# Side-chain substitutions in a minibinder for Campylobacter LptE

The target was the outer membrane component (LptE family) of the Campylobacter lipooligosaccharide transport system.

Target sequence: MRLIAILLLAFFIAGCGYKPSSVAARDAIGSSVWVDVIISKTDPESTVVIKDGIKSAMLRRLGVNLVDKNEADSIIIASIKSLTFSAISYDQFGYATAYKANLVMEYRLKQKDGSIKSILTSGDYDFRVTKRLNDRRFTDSVISDNERFDAITNASLQCFDEFVSKLAMQGLLNGKPNL

Starting binder sequence: SRERNERKYQLKLFAHASLWNIVLFYKQGKYQASDELFKATKKKLEDGGFPDVVAEFEKDYREVMARLQ

Backbone model:
Amino acid sequence: MRLIAILLLAFFIAGCGYKPSSVAARDAIGSSVWVDVIISKTDPESTVVIKDGIKSAMLRRLGVNLVDKNEADSIIIASIKSLTFSAISYDQFGYATAYKANLVMEYRLKQKDGSIKSILTSGDYDFRVTKRLNDRRFTDSVISDNERFDAITNASLQCFDEFVSKLAMQGLLNGKPNL
Amino acid sequence: SRERNERKYQLKLFAHASLWNIVLFYKQGKYQASDELFKATKKKLEDGGFPDVVAEFEKDYREVMARLQ
Repeated sequence: MRLIAILLLAFFIAGCGYKPSSVAARDAIGSSVWVDVIISKTDPESTVVIKDGIKSAMLRRLGVNLVDKNEADSIIIASIKSLTFSAISYDQFGYATAYKANLVMEYRLKQKDGSIKSILTSGDYDFRVTKRLNDRRFTDSVISDNERFDAITNASLQCFDEFVSKLAMQGLLNGKPNL
Repeated sequence: SRERNERKYQLKLFAHASLWNIVLFYKQGKYQASDELFKATKKKLEDGGFPDVVAEFEKDYREVMARLQ
């Protein structure tokens, strides 16, 4: 039974007439997009990191061209709903040695026909803090800028992939099956 | 670690891709293929060792299937 299901999955991947979720998401976005990210008042540098990540992913992962707002098939405005860093492990002295970044983002998509979709996404990323924790004269564990931005970049990519998947699913649930 | 983060991320991507195909099969009237893919996907995610990935996949499946009915 499960061997048969695995074989059926392989055949359907290769089958003619399949519409991968990335193609379905691109159908909703169009061939060109304007992307903006609402500036976080508490961490404006994270906004830049996330905006750059979304722009790169639009071009490189979805093949959607970045154009000026007035030329775009669709407009995407993303916002940070929550960004937190929580300690997840400690050394023998009680200093944090690892953190989890938790990112919640809302994507608002305005399509060419004027319709608006809003999709909530989340991502997380575990990371260790660097050698500054080996100096016991520090009063707190410090997350460096490089560690913070790397974690945000990775968590935002998870948010982006969830956005793509959910956008594709909305199209599938609302559309007719391909014949 | 970075390897663990990457393994978890790849399982999340697999779960999303599988769910899309599960729904596609269901909309095509291929109900047994849809159900078998759900079971196979859940088993693979369980073997991956991230219970929160399994829980999110099951939650997403229930929500999507409720909309189809």

Every structure and binding outcome described here was predicted by computer, and none was measured.

## 1. Ala17→Glu

Ala17, on the binder's first helix, had no stable contact with the target. Glutamate improved predicted binding, and this mutant became the baseline. Glu17 hydrogen-bonded to target Ser21, the binder shifted, and its Leu24 came to rest against target Leu172. The longer, polar side chain probably helped by reaching a partner that alanine could not.

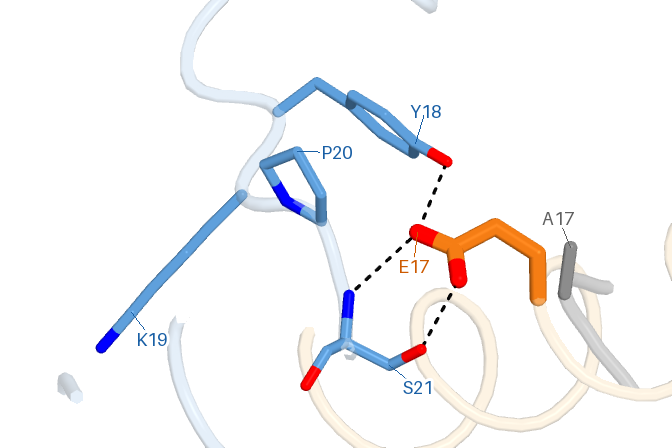
Ala17→Glu, with the old side chain in gray, the new one in orange, and target Tyr18, Lys19, Pro20 and Ser21 in blue. These views use one predicted model apiece and draw its polar contacts as dashes; only those that persist from model to model count as bonds in the text.

## 2. Arg2→Lys + Lys8→Met

On helix 1, binder Arg2 grazed target Tyr125 and Asp150, while Lys8 formed a salt bridge with target Asp124, close to the like-charged Lys100. The pair reduced predicted binding and was dropped. Lys2 still grazed Tyr125, and Met8 only brushed target Asp124 and Gln158. The lost salt bridge was a plausible cause, though neither substitution was tested alone.

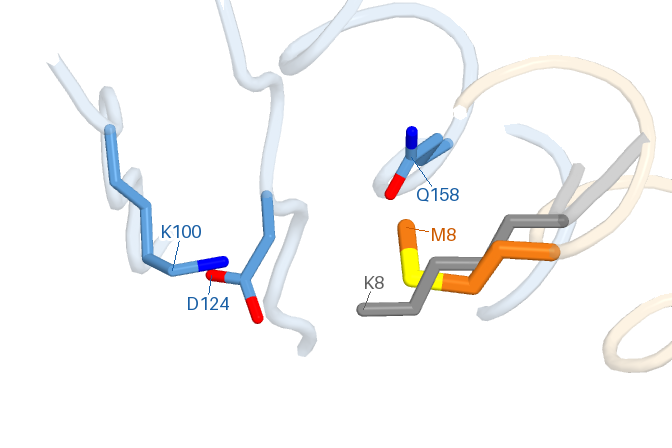
Lys8→Met with target Lys100, Asp124 and Gln158.

## 3. Asn5→Ile + Trp20→Thr

Binder Asn5 lay against target Tyr125 and Asp126, hydrogen-bonding to the latter's backbone. Farther along helix 1, Trp20 bonded to the backbone of target Lys19 and nestled among Lys19, Ser21, Ala24, Ala168, Met169 and Leu172. Predicted binding was greatly reduced, so the baseline stood.

The mutant could not be placed reliably on the target, leaving its contacts unknown. Threonine cannot fill the space of an indole ring, and isoleucine's side chain cannot hydrogen-bond, so either change could have been costly.

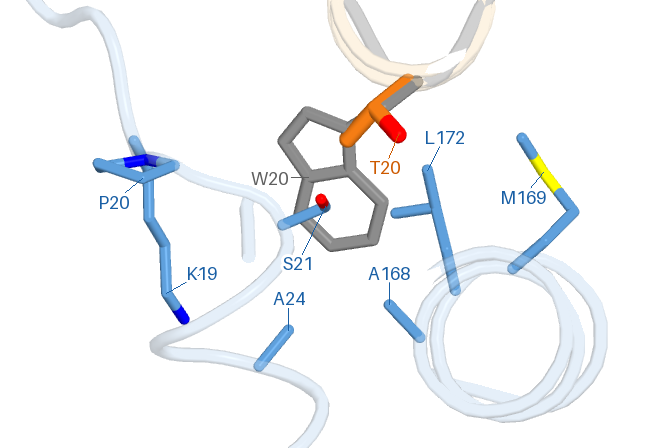
Trp20→Thr, overlaid on the baseline's pose, with target residues including Lys19, Ser21, Ala168, Met169 and Leu172.

## 4. Lys12→Gln

In the baseline, Lys12 of binder helix 1 hydrogen-bonded to target Gln158. Replacing it sharply reduced predicted binding, and lysine stayed. Gln12 made only glancing contact with Gln158. Lost reach and lost charge may both have mattered, since the lysine had also formed a salt bridge with target Asp124 in the starting model.

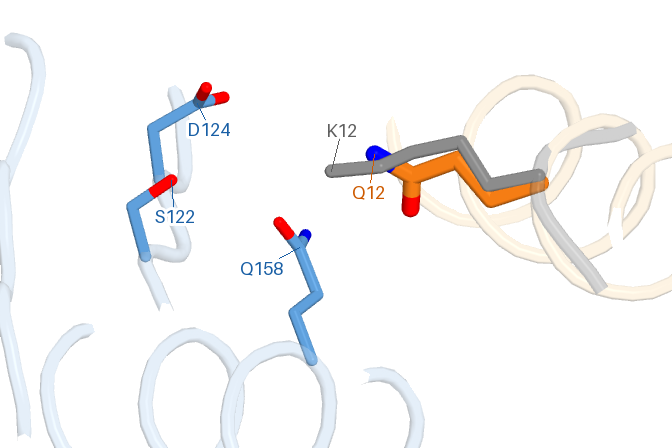
Lys12→Gln with target Ser122, Asp124 and Gln158.

## 5. Lys27→Glu + Leu68→Gln

Lys27, on binder helix 1, leaned on target Leu172 and hydrogen-bonded to its backbone, while Leu68, on helix 3, sat against target Leu173. This mutant was set aside with much reduced predicted binding.

Both new side chains merely skimmed these leucines. Despite some new contacts along helix 1, binder Val23 lost its packing against Leu172, and binder Val64 parted from Leu173. Together, the substitutions seem to have loosened the hold on this hydrophobic patch.

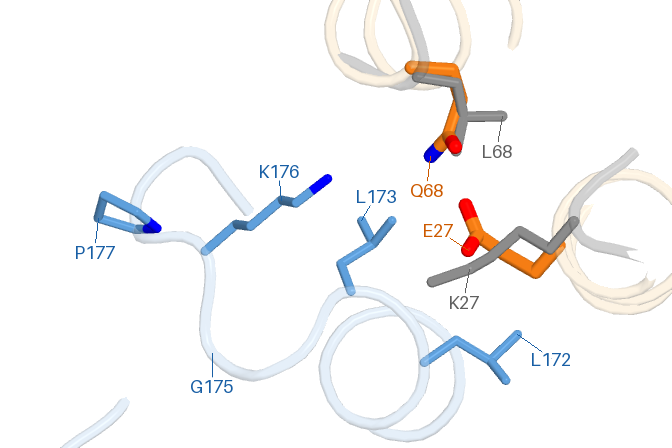
Lys27→Glu + Leu68→Gln with target Leu172, Leu173, Gly175, Lys176 and Pro177.

## 6. Arg4→Trp

Near the start of helix 1, binder Arg4 made marginal contact with target Asp126. Tryptophan left predicted binding essentially unchanged and was not kept. Its ring did settle against Asp126, but an aromatic group probably gained little from lying on a carboxylate.

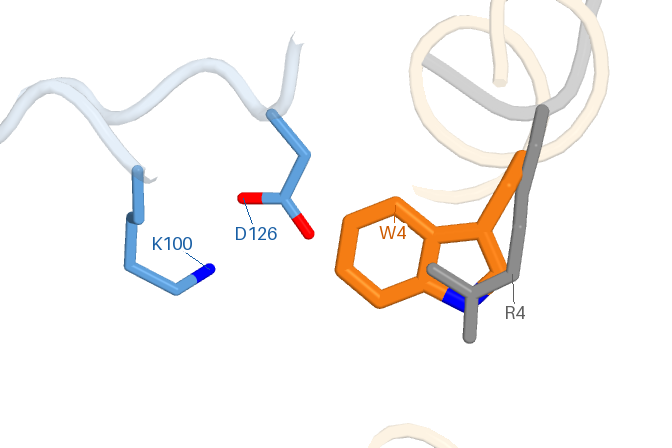
Arg4→Trp with target Lys100 and Asp126.

## 7. Tyr9→Ser + Asn21→Ile

Binder Tyr9 hydrogen-bonded to target Arg61 and Asp161 and rested on Gln158 and Asp161. Binder Asn21, also on helix 1, lay against target Tyr18 and hydrogen-bonded to it. A large reduction in predicted binding followed, and both substitutions were discarded.

Ser9 bonded only to Gln158, Ile21 met target Ile13, and binder Lys44 picked up target Ala5. These contacts apparently could not replace the ring and the original hydrogen bonds, though each position's share remained unclear.

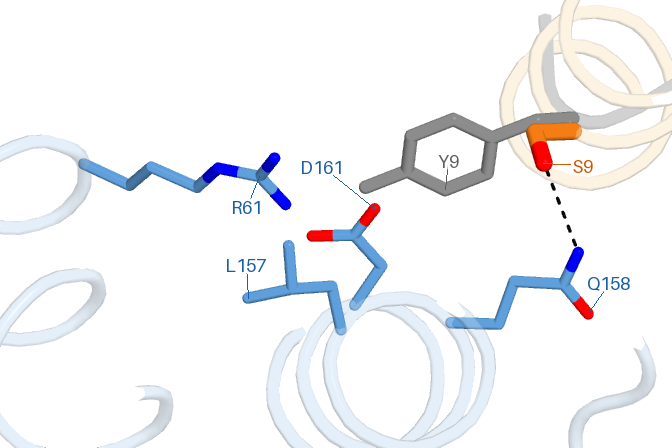
Tyr9→Ser with target Arg61, Leu157, Gln158 and Asp161.

## 8. Glu56→Lys

Glu56, on binder helix 3, sat close to another negative charge, target Glu162. Predicted binding improved, and Lys56 joined Glu17 in the baseline. The lysine formed a salt bridge with Glu162. Turning repulsion into attraction likely outweighed the cost of approaching the target's positive Lys166.

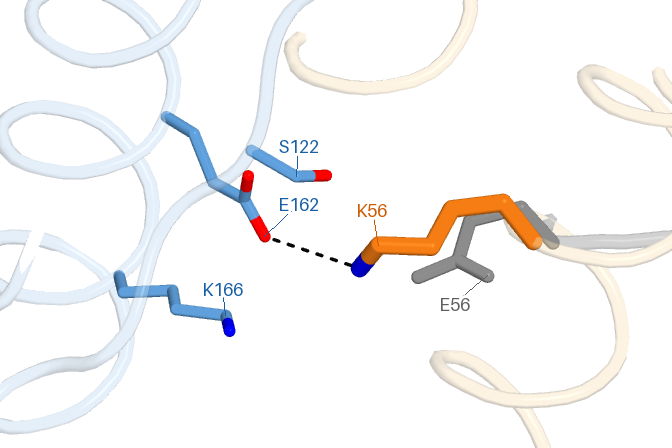
Glu56→Lys with target Ser122, Glu162 and Lys166.

## 9. Leu68→Val

At the end of helix 3, binder Leu68 rested against target Leu173. With valine, predicted binding was about the same, so leucine remained. Val68 still reached Leu173, although binder Leu24 lost contact with target Tyr18. A smaller hydrophobic side chain appeared sufficient here.

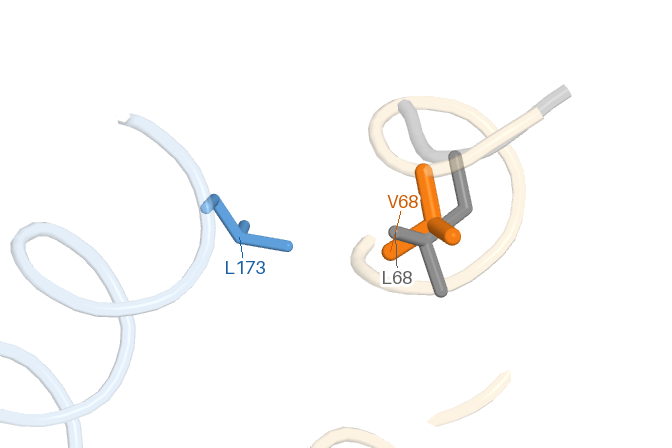
Leu68→Val with target Leu173.

## 10. Arg2→Ala

Binder Arg2 lightly brushed target Tyr125 from the tip of helix 1. Trimming it made no appreciable difference to predicted binding, and the baseline held. Ala2 had no lasting target contact, suggesting that the arginine had contributed little.

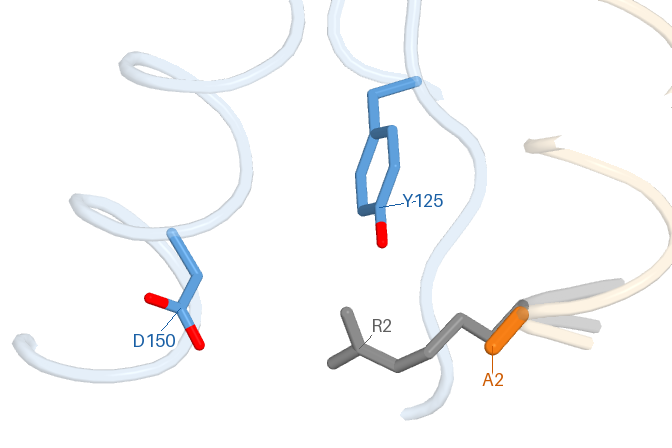
Arg2→Ala with target Tyr125 and Asp150.

## 11. Lys56→Asp

Lys56 of binder helix 3 paired with target Glu162, near target Lys166. Aspartate reduced predicted binding, so lysine was retained. The salt bridge disappeared, and Asp56 found no stable partner. Both acidic residues had now fared worse than lysine, pointing to a preference for positive charge opposite Glu162.

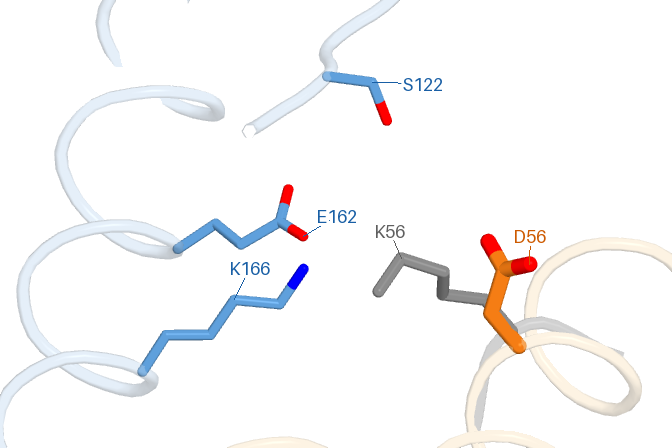
Lys56→Asp with target Ser122, Glu162 and Lys166.

## 12. Arg2→Ile + Leu24→Tyr

On helix 1, binder Arg2 grazed target Tyr125, and Leu24 touched target Tyr18 and Leu172. Predicted binding was reduced, and neither change was carried forward.

Ile2 made no stable contact. Tyr24 kept Leu172 but traded Tyr18 for target Lys19, while binder Phe25 took up Tyr18. Because position 2 had tolerated alanine, the bulkier residue at 24 was the likelier cause, but the contacts offered no clear explanation.

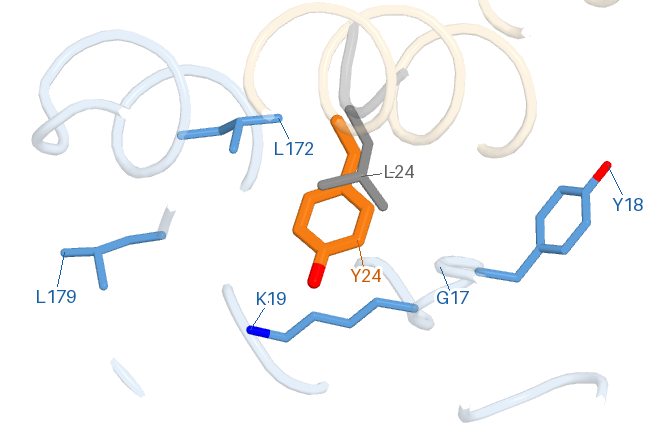
Leu24→Tyr with target residues including Tyr18, Lys19 and Leu172.

## 13. Arg2→Met + His16→Gln

Binder Arg2 had only its faint contact with target Tyr125, whereas His16, midway along helix 1, lay against target Glu162 and Ser165. Together the substitutions improved predicted binding, and both entered the baseline.

Met2 had no consistent partner, and Gln16 retained only Ser165. Flexible glutamine may have suited this polar spot better than a ring, but the contacts did not account for the gain, and neither change was isolated.

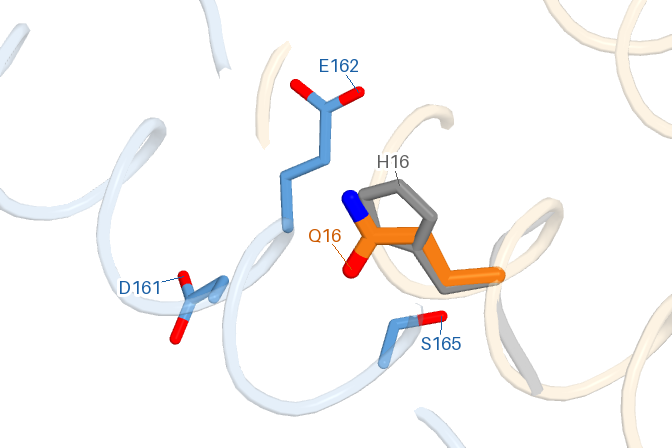
His16→Gln with target Asp161, Glu162 and Ser165.

## 14. Thr41→Ile

Thr41, on binder helix 2, had no persistent target contact. Predicted binding was effectively unchanged, and threonine stayed. Ile41 did not engage the target either, which probably explained the indifference. Elsewhere, binder Glu17 gained a hydrogen bond to the backbone of target Ser21, while binder Lys27 lost one to target Gly175.

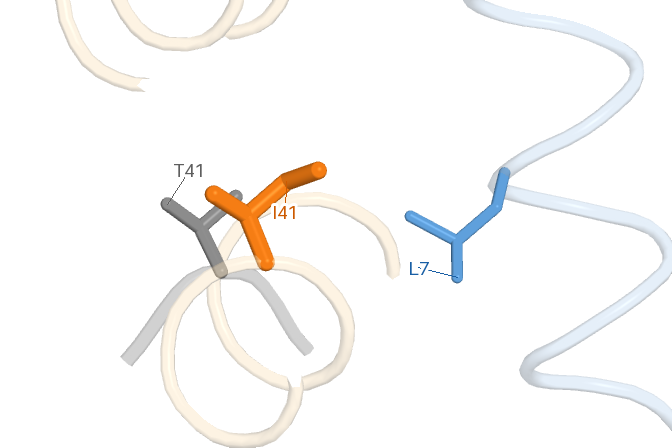
Thr41→Ile with target Leu7.

## 15. Tyr9→Trp

From helix 1, binder Tyr9 hydrogen-bonded to target Arg61 and Asp161, with its ring against Gln158 and Asp161. The swap left predicted binding roughly level and was not adopted.

Trp9 kept the bond to Asp161 and lay against target Leu157 and Gln158. The Arg61 bond was lost, as was the one from binder Lys27 to target Gly175. Either aromatic hydrogen-bond donor seemed able to serve here.

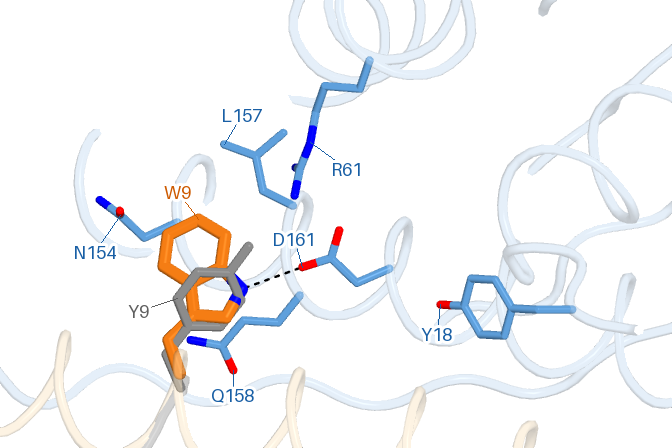
Tyr9→Trp with target residues including Arg61, Leu157, Gln158 and Asp161.

## 16. Lys27→Gln

Lys27 of binder helix 1 hydrogen-bonded to the backbones of target Leu172 and Gly175 and touched Leu172 and Pro177. No real change in predicted binding resulted, and the baseline kept lysine. Gln27 preserved both the packing and the backbone bond at Leu172. Donating a hydrogen bond, which the glutamate of mutant 5 could not do, may have mattered more than positive charge.

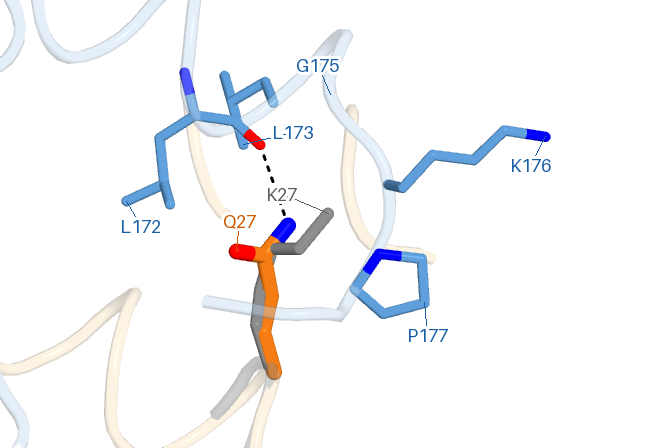
Lys27→Gln with target Leu172, Leu173, Gly175, Lys176 and Pro177.

## 17. Val23→Trp

Binder Val23, on helix 1, was tucked against target Met169 and Leu172. Tryptophan reduced predicted binding by a wide margin and was rejected. It touched the same residues, but the binder shifted. Binder Gln16 and Glu17 gained contacts, while Lys27 lost its hold on target Leu172 and Gly175. The large ring probably acted as a wedge where valine had fitted snugly.

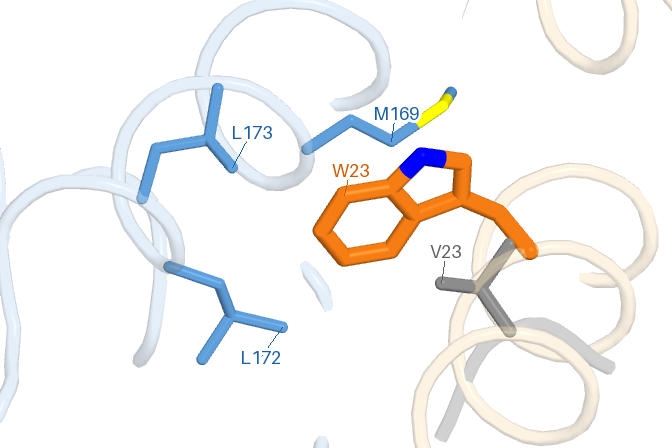
Val23→Trp with target Met169, Leu172 and Leu173.

## What this target wants from a binder

The best design was mutant 13, carrying Arg2→Met + His16→Gln + Ala17→Glu + Glu56→Lys. Its predicted binding was greatly improved over the start, and its interface was modelled with confidence.

Final binder sequence: SMERNERKYQLKLFAQESLWNIVLFYKQGKYQASDELFKATKKKLEDGGFPDVVAKFEKDYREVMARLQ

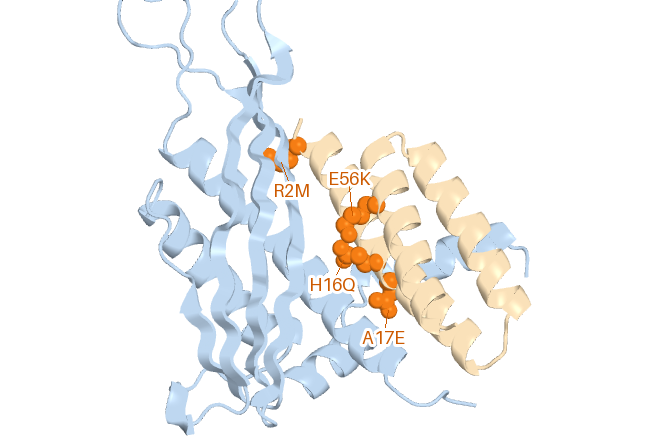
The whole final complex, with the target in pale blue, the binder in pale orange, and side chains that differ from the start as orange spheres.

The predictions favored a close hydrophobic fit around target Met169, Leu172 and Leu173. The binder supplied a large Trp20, a compact Val23, and Leu19 and Leu24 from helix 1, with Val64 and either leucine or valine at 68 from helix 3.

Around that patch, they favored polar binder residues matched to their partners: Lys8 and Lys12 near target Asp124, Lys56 opposite target Glu162, and Glu17 reaching target Ser21. Binder position 9 suited an aromatic hydrogen-bond donor, and 27 a donor to the target backbone. Gln16 was favored in company with Met2, while positions 2, 4 and 41 tolerated the single substitutions tried.

The predictions argued against bulk at binder position 23, an acid at 56 and glutamine at 12. With less certainty, since the changes came in pairs, they also disfavored shrinking the rings at 9 and 20, making 5, 8 or 21 nonpolar, and placing tyrosine at 24, glutamate at 27 or glutamine at 68.